# Tuning a minibinder against the acetylase RimI

The target is RimI from Bacteroidota, an enzyme that acetylates ribosomal protein S18. The sequence used here may be one domain of it.

Target sequence: MIIRPYTKADKSACLEAFSSNMPGFFAPEERKDFGEWLDQQEKRDLSDKNECYFVIVTDEKIIGCGGYYIRPDKTTAVMTWGLLHQQYHKQGWGKKLLQYRITAIRAVCPSCAIQLDTTQHSAPFFGKMGFAVTKVTPDFYGPGLDRYDMELKN

Starting binder, a helical design of 69 residues: NRRPLTEKEEEYLERIRGYVLEELEEIYEAGLITEVVYEEIREELNQGRTAAEVRSIIRKAKNNGLLPR

Folding the sequences together gives this model.
């Protein structure tokens, strides 16, 4: 298992991982938004550690991705588009990718608070990792699918 | 040529539009964007025809640098 910077060759695998998490109906704009996000990431200067996107690879397969950026005030970092292919859920890979991103953030901004948004289904996972809920917006992602804003303090 | 929304779909859309407009209002009140940018995005949000479109408008504005991330 390795975690490394995203490159443009990784795009289709990341989109497949995204799509594997969408059983049933979803808005086409969300997949499109992620694709556009990936295009922006491949244009980034990899030496700039204030924003990074990573892939997690096992058995020569990309099984997930996720990143962060540091806000201009240098007091807050934000987690971006963290996901695993659905076949690799509940095997500890999510924790490894999250810990890798936290470590990368701490190397650049030791005192940053770390923020993310997720759903009620994943919020317990982040809670076990030390994140606290700061705001809940009911049904934001769909009927019965709430937005949980969460923060890990320094 | 879009089909008309049901009453439940319209109620849901308006609730999501409300959440997103509230976020935009907070950004504007914090002085982080100009009135011109605020009015342009507000108009686009008011024209959004699905909750997914409304969420995408704010996300794209952040990704394009029109709103702070």
């Amino acid at each position: 298992m390795i975690i490394r910077p995203y490159t443009k060759a990784d795009k289709s695998a990341c989109l497949e991982a995204f799509s594997s998490n969408m059983p049933g109906f979803f808005a086409p704009e969300e997949r499109k938004d992620f694709g556009e996000w990936l295009d922006q990431q491949e244009k980034r200067d990899l030496s700039d550690k204030n924003e990074c996107y990573f892939v997690i690879v096992t058995d020569e397969k990309i099984i997930g991705c996720g990143g962060y950026y540091i806000r201009p005030d240098k007091t807050t970092a934000v987690m971006t588009w963290g996901l695993l292919h659905q076949q690799y859920h509940k095997q500890g890979w999510g924790k490894k990718l999250l810990q890798y991103r936290i470590t990368a953030i701490r190397a650049v901004c030791p005192s940053c608070a770390i923020q993310l948004d997720t759903t009620q289904h994943s919020a317990p996972f982040f809670g076990k990792m030390g994140f606290a809920v700061t705001k809940v917006t009911p049904d934001f992602y769909g009927p019965g699918l709430d937005r949980y804003d969460m923060e890990l303090k320094n | 040529n879009r089909r008309p929304l049901t009453e439940k779909e319209e109620e849901y859309l308006e609730r999501i539009r409300g959440y997103v407009l509230e976020e935009l209002e907070e950004i504007y009140e914090a002085g982080l964007i100009t009135e011109v940018v605020y009015e342009e995005i507000r108009e686009e949000l008011n024209q959004g025809r699905t909750a997914a479109e409304v969420r995408s408008i704010i996300r794209k504005a952040k990704n394009n640098g029109l709103l702070p991330r």

The site includes a loop running from the target's Pro138 to Pro143 and an acid-rich helical stretch carrying Glu29, Glu30 and Asp33. All structures and outcomes here are computed predictions, and none has been checked by measurement. Each step changes binder residues in the current lead, the best design up to that point.

## Step 1: Asn15, Ile19 and Leu20

We begin with asparagine in place of Arg15, isoleucine in place of Tyr19 and leucine in place of Val20. The predicted outcome is a large loss of affinity.

In the lead, Arg15 forms a salt bridge with the target's Asp139, while Tyr19 and Val20 lie against its Phe140. Tyr19 also touches the target's Thr137 and hydrogen-bonds to its Pro138 backbone. The variant has no reliable pose, perhaps because both the charge and the hydroxyl are gone.

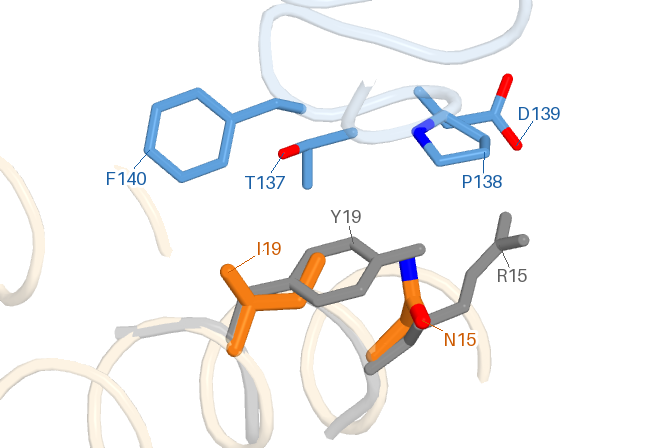
Ile19 and Asn15, overlaid on the earlier pose beside target residues Thr137 to Phe140, with old side chains gray, new ones orange and the target blue. Each close-up shows one of several predicted models, with close polar atoms joined by dashes; the text goes by what most predictions agree on, which may be fewer bonds.

## Step 2: Thr55 and Lys59

With threonine in place of Arg55 and lysine in place of Arg59, modelled binding worsens sharply.

Both arginines sit on the third helix. Arg55 lies against the target's Phe140 and Tyr141 and hydrogen-bonds to the Phe140 backbone, while Arg59 pairs with its Asp33 and rests on Trp81. No convincing complex emerges. Threonine is probably too short, and lysine lacks arginine's flat tip.

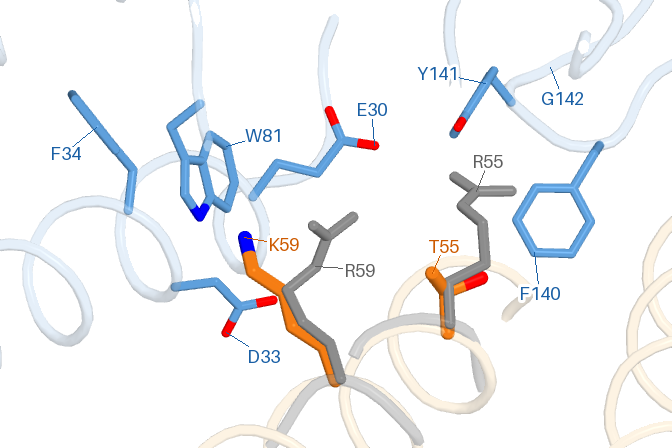
Thr55 and Lys59, overlaid on the earlier pose near the target's Asp33, Trp81, Phe140 and Tyr141.

## Step 3: Leu16 and Glu69

Putting leucine in place of Ile16 and glutamate in place of Arg69 greatly loosens the predicted grip.

Ile16 touches the target's Phe140. The binder's last residue, Arg69, leans on the target's Tyr69 and hydrogen-bonds through its backbone to that residue and Arg71. The model cannot place the variant reliably, and either the new shape or the reversed charge could be responsible.

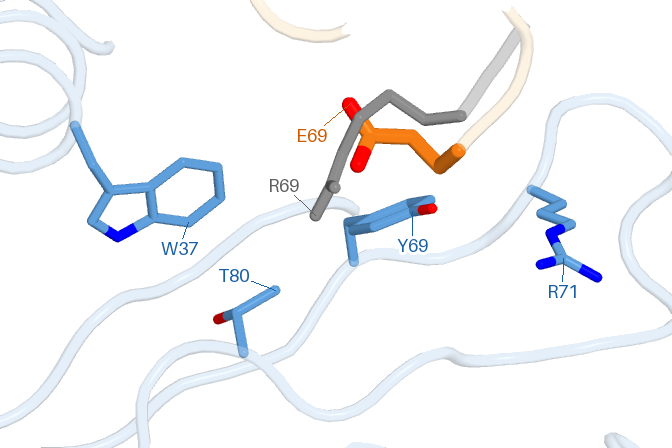
Glu69, overlaid on the earlier pose near the target's Tyr69 and Arg71.

## Step 4: His19 and Gly60

Modelling histidine in place of Tyr19 and glycine in place of Lys60 suggests much poorer binding.

Removing Lys60 should ease repulsion from the target's Lys32, yet the pose becomes uncertain. Glycine may weaken the third helix, and histidine may fall short of the backbone that tyrosine reaches.

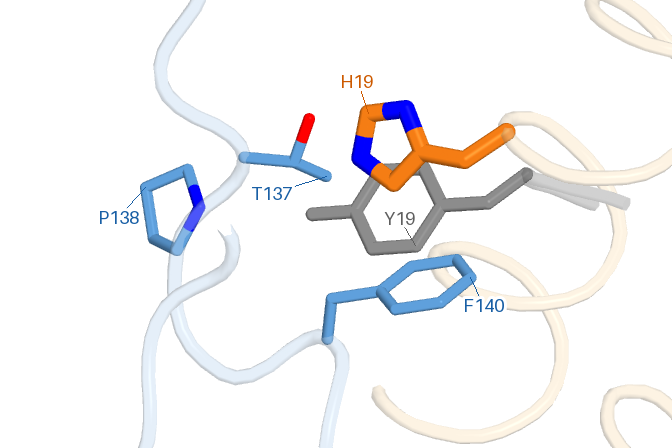
His19 with the target's Thr137, Pro138 and Phe140.

## Step 5: Asp19 and Met64

For aspartate in place of Tyr19 and methionine in place of Asn64, the prediction is a steep drop in affinity.

Asn64 only grazes the target's Gln40, so suspicion falls on position 19, where a short acid replaces a ring lying against the target's Phe140. With no trustworthy pose, that remains an inference.

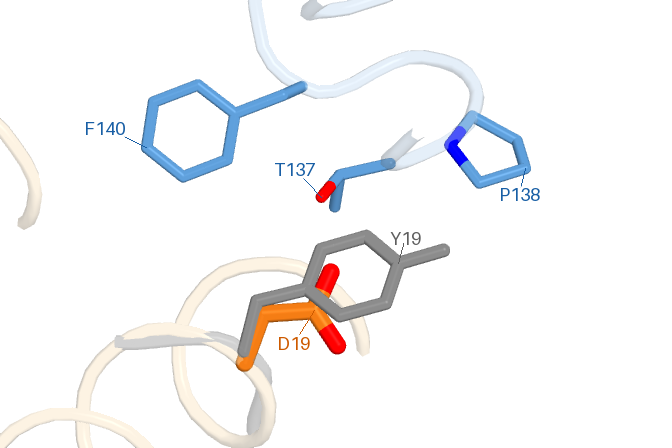
Asp19, overlaid on the earlier pose beside the target's Thr137, Pro138 and Phe140.

## Step 6: Asn16 and Thr19

Next come asparagine in place of Ile16 and threonine in place of Tyr19, and computed binding is far worse.

The variant finds no settled position. Both original side chains cover the target's Phe140, and smaller, polar replacements probably offer that ring too little greasy surface.

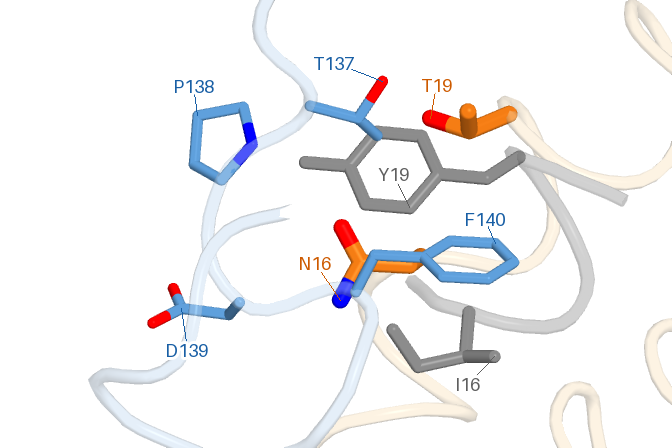
Thr19 and Asn16, overlaid on the earlier pose beside target residues Thr137 to Phe140.

## Step 7: Tyr15 and Gly52

Introducing tyrosine in place of Arg15 and glycine in place of Ala52 leaves a much weaker predicted hold.

Tyrosine cannot form a salt bridge with the target's Asp139. Ala52 only brushes the target's Ala27 and Glu29, but glycine could fray the third helix. Either might explain why no clear pose appears.

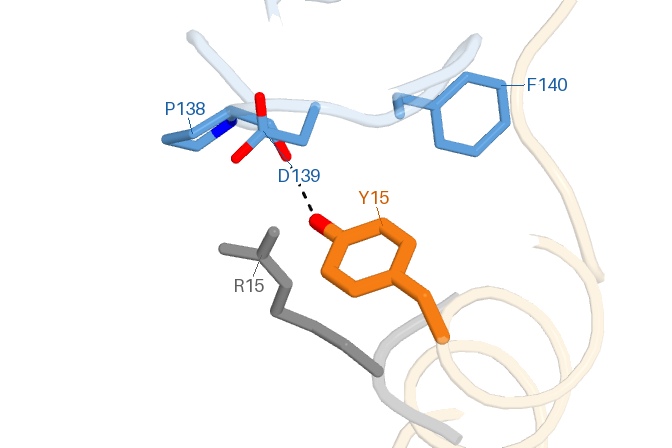
Tyr15 with the target's Pro138, Asp139 and Phe140.

## Step 8: Asn12 and Ile69

Evaluating asparagine in place of Tyr12 and isoleucine in place of Arg69 points to far poorer predicted binding.

Tyr12 rests on the target's Asp139, Gly142 and Pro143 and hydrogen-bonds to the backbone of the first two. Asparagine is probably too small to do both jobs. The variant's placement is unreliable, and losing Arg69 may contribute too.

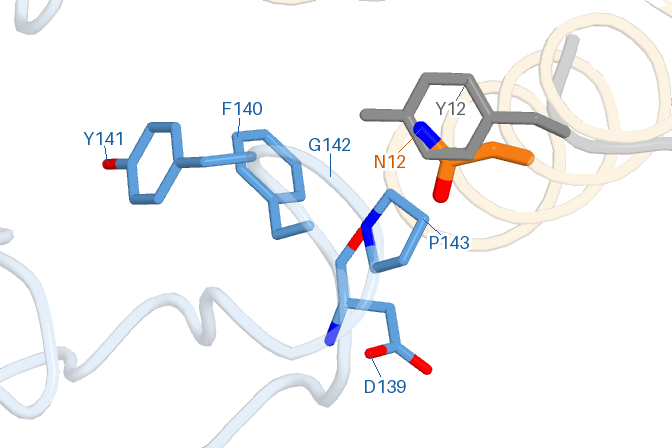
Asn12 with target residues Asp139 to Pro143.

## Step 9: Leu16, His19 and Gly52

This step combines leucine in place of Ile16, histidine in place of Tyr19 and glycine in place of Ala52. Predicted affinity falls heavily.

Again there is no dependable pose. Each change has appeared before with other partners, but never alone. Two of them reshape the surface facing the target's Phe140, a plausible cause.

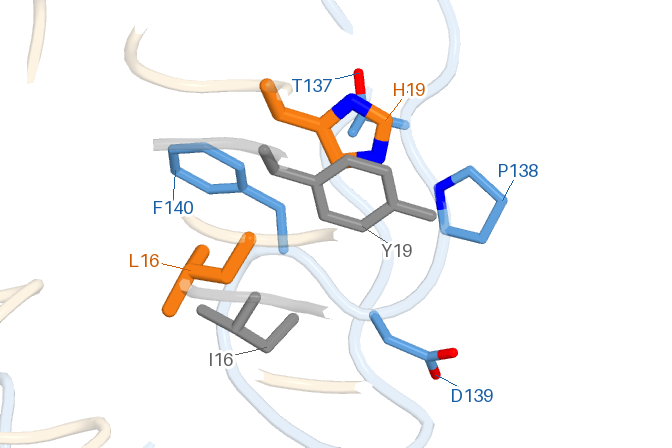
His19 and Leu16 with target residues Thr137 to Phe140.

## Step 10: Lys15, Ile20 and Arg25

With lysine in place of Arg15, isoleucine in place of Val20 and arginine in place of Glu25, modelled binding improves. This becomes the current lead.

Lys15 keeps the salt bridge to the target's Asp139, though not arginine's packing, and the slightly larger Ile20 still meets its Phe140. Position 25 has no lasting contact before or after. Elsewhere, Tyr19 now presses on the target's Pro138, and Asn64 hydrogen-bonds to its Gln40. Preserving charge and hydrophobic character seems to suit this loop, though no single change can take the credit.

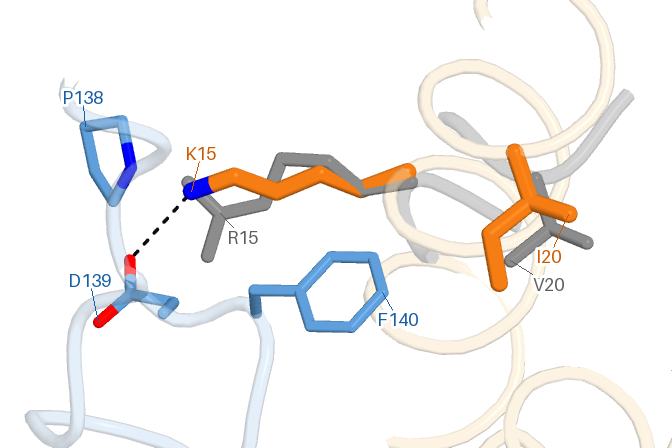
Lys15 and Ile20 with the target's Pro138, Asp139 and Phe140.

## Step 11: Glu49 and Asp53

Adding glutamate in place of Arg49 and aspartate in place of Glu53 tightens the predicted grip, and both are carried forward.

Position 49 lies in a loop and position 53 on the third helix. Neither touches the target consistently in the previous lead or the variant, so contacts do not explain the gain.

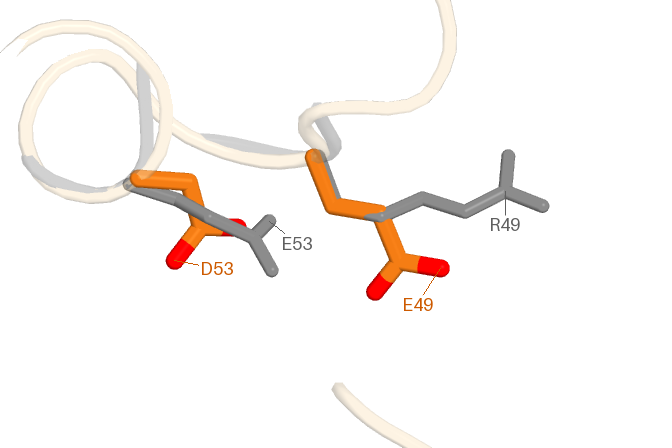
Asp53 and Glu49, with no target residue close enough to draw.

## Step 12: His16, Gln26 and Tyr59

Modelling histidine in place of Ile16, glutamine in place of Glu26 and tyrosine in place of Arg59 suggests much weaker binding.

In the current lead, Arg59 bridges to both Glu30 and Asp33 on the target, which neutral tyrosine cannot do. Histidine also brings polarity beside the target's Phe140, while Glu26 only skims its Lys135. The variant lacks a credible pose, so these effects cannot be separated.

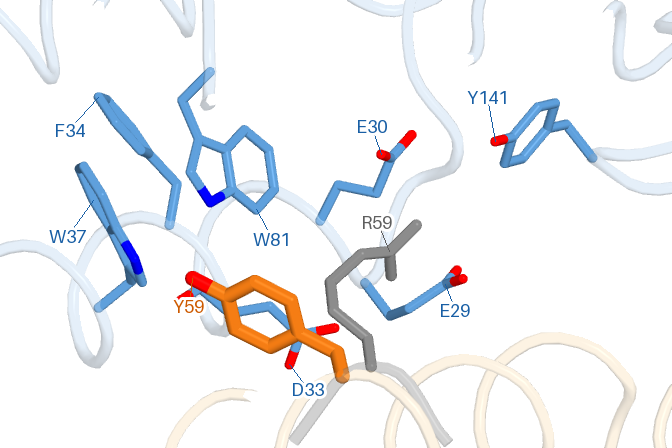
Tyr59, overlaid on the earlier pose near the target's Glu30, Asp33 and Trp81.

## Step 13: Arg15 and Phe58

For arginine in place of Lys15 and phenylalanine in place of Ile58, predicted affinity is about the same. The lead stays as it is.

Arginine keeps the salt bridge to the target's Asp139, suggesting that either positive side chain can serve. Neither residue at position 58 makes a stable contact. Tyr19 loses its hydrogen bond to the target's Pro138 backbone, without an evident net cost.

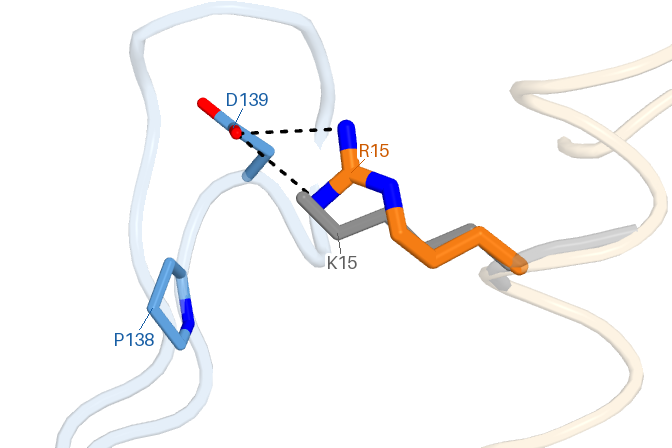
Arg15 with the target's Pro138 and Asp139.

## Step 14: Arg19 and Phe20

With arginine in place of Tyr19 and phenylalanine in place of Ile20, computed binding deteriorates badly.

The model finds no convincing arrangement. Like the other replacements at position 19, arginine lacks tyrosine's rigid ring tipped with a hydroxyl. Phe20 may also crowd the target's Phe140.

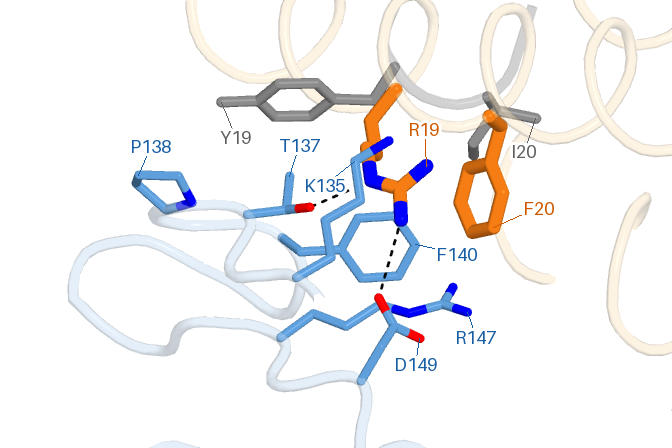
Arg19 and Phe20 near the target's Thr137, Pro138, Phe140 and Arg147.

## Step 15: Glu55 and Lys59

Placing glutamate where Arg55 sits and lysine in place of Arg59 drastically loosens the predicted hold.

Arg55 now also forms a salt bridge with the target's Glu29, which glutamate would be expected to repel. No firm pose results. As in step 2, both arginines go together, so lysine's own effect is unknown.

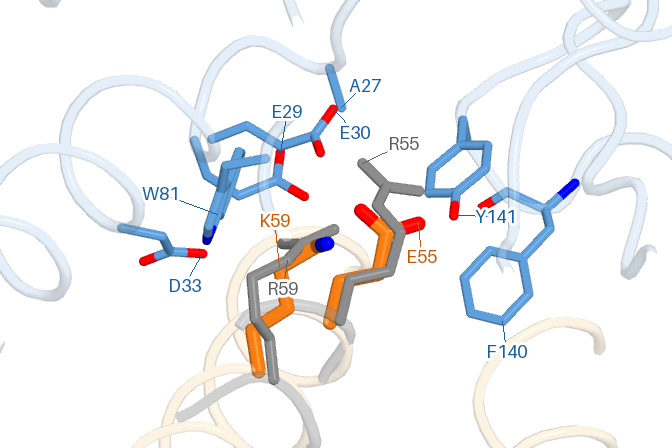
Lys59 and Glu55, overlaid on the earlier pose near the target's Glu29, Glu30, Asp33 and Phe140.

## Step 16: Lys42 and Phe58

Evaluating lysine in place of Arg42 and phenylalanine in place of Ile58 points to better predicted binding. Both join the lead.

Neither position, on the second and third helices respectively, holds a contact with the target before or after, so any explanation is indirect. Phe58 brought no net gain alongside Arg15, but that does not isolate the role of Lys42.

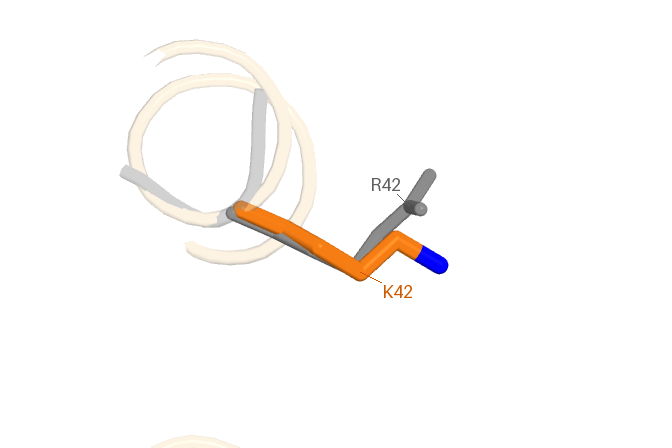
Lys42, with no target residue close enough to draw.

## Step 17: Phe16 and Lys64

With phenylalanine in place of Ile16 and lysine in place of Asn64, the predicted outcome is a large loss of affinity.

Phe16 still touches the target's Phe140, but Lys64 drops the hydrogen bond to its Gln40. Three other binder contacts disappear: Arg55's packing on the target's Phe140, Ser56's hydrogen bond to its Asp33 and Arg59's packing on its Glu30. The bulkier ring, the lost bond or both may shift the third helix.

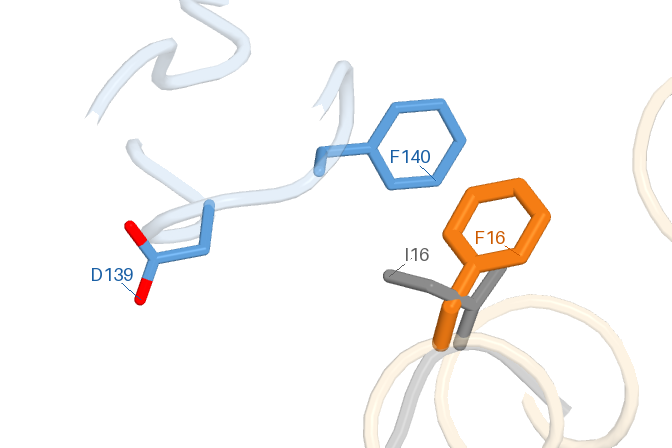
Phe16 with the target's Asp139 and Phe140.

## What this target wants

The best design is the lead from step 16, with a confidently modelled interface and far better predicted binding than the start. It carries Lys15, Ile20, Arg25, Lys42, Glu49, Asp53 and Phe58.

Final sequence: NRRPLTEKEEEYLEKIRGYILEELREIYEAGLITEVVYEEIKEELNQGETAADVRSIFRKAKNNGLLPR

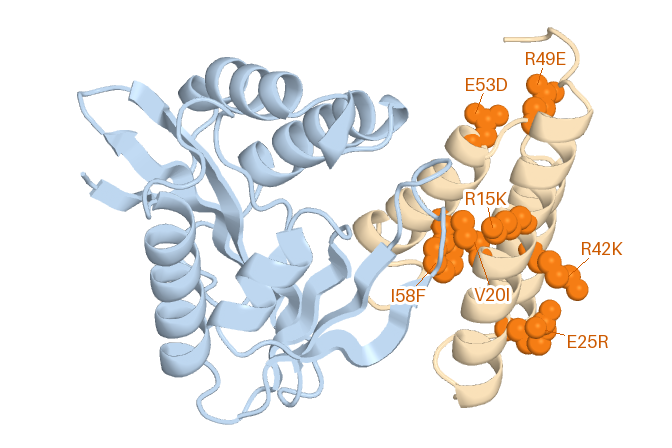
The final complex, with the target pale blue, the binder pale orange and side chains that differ from the start as orange spheres.

On the binder's first helix, the predictions favor isoleucines at 16 and 20 against the target's Phe140, and a positive charge at 15 for its Asp139. Tyrosines at 12 and 19 both pack on the target's loop and hydrogen-bond to its backbone.

On the third helix, they favor arginines at 55 and 59, which pair with the target's Glu29, Glu30 and Asp33 while resting on aromatic rings. The small polar Ser56 and Asn64 hydrogen-bond to its Asp33 and Gln40. Further salt bridges join the binder's Glu23, Lys60 and Arg69 to the target's Arg147, Glu36 and Glu51, respectively.

The predictions argue against replacing those tyrosines and arginines, putting polar or bulky side chains around the target's Phe140, or adding glycine to the third helix. Because changes always came in groups, these are patterns rather than single-residue verdicts. Every predicted gain came from conservative swaps at the interface or changes outside it.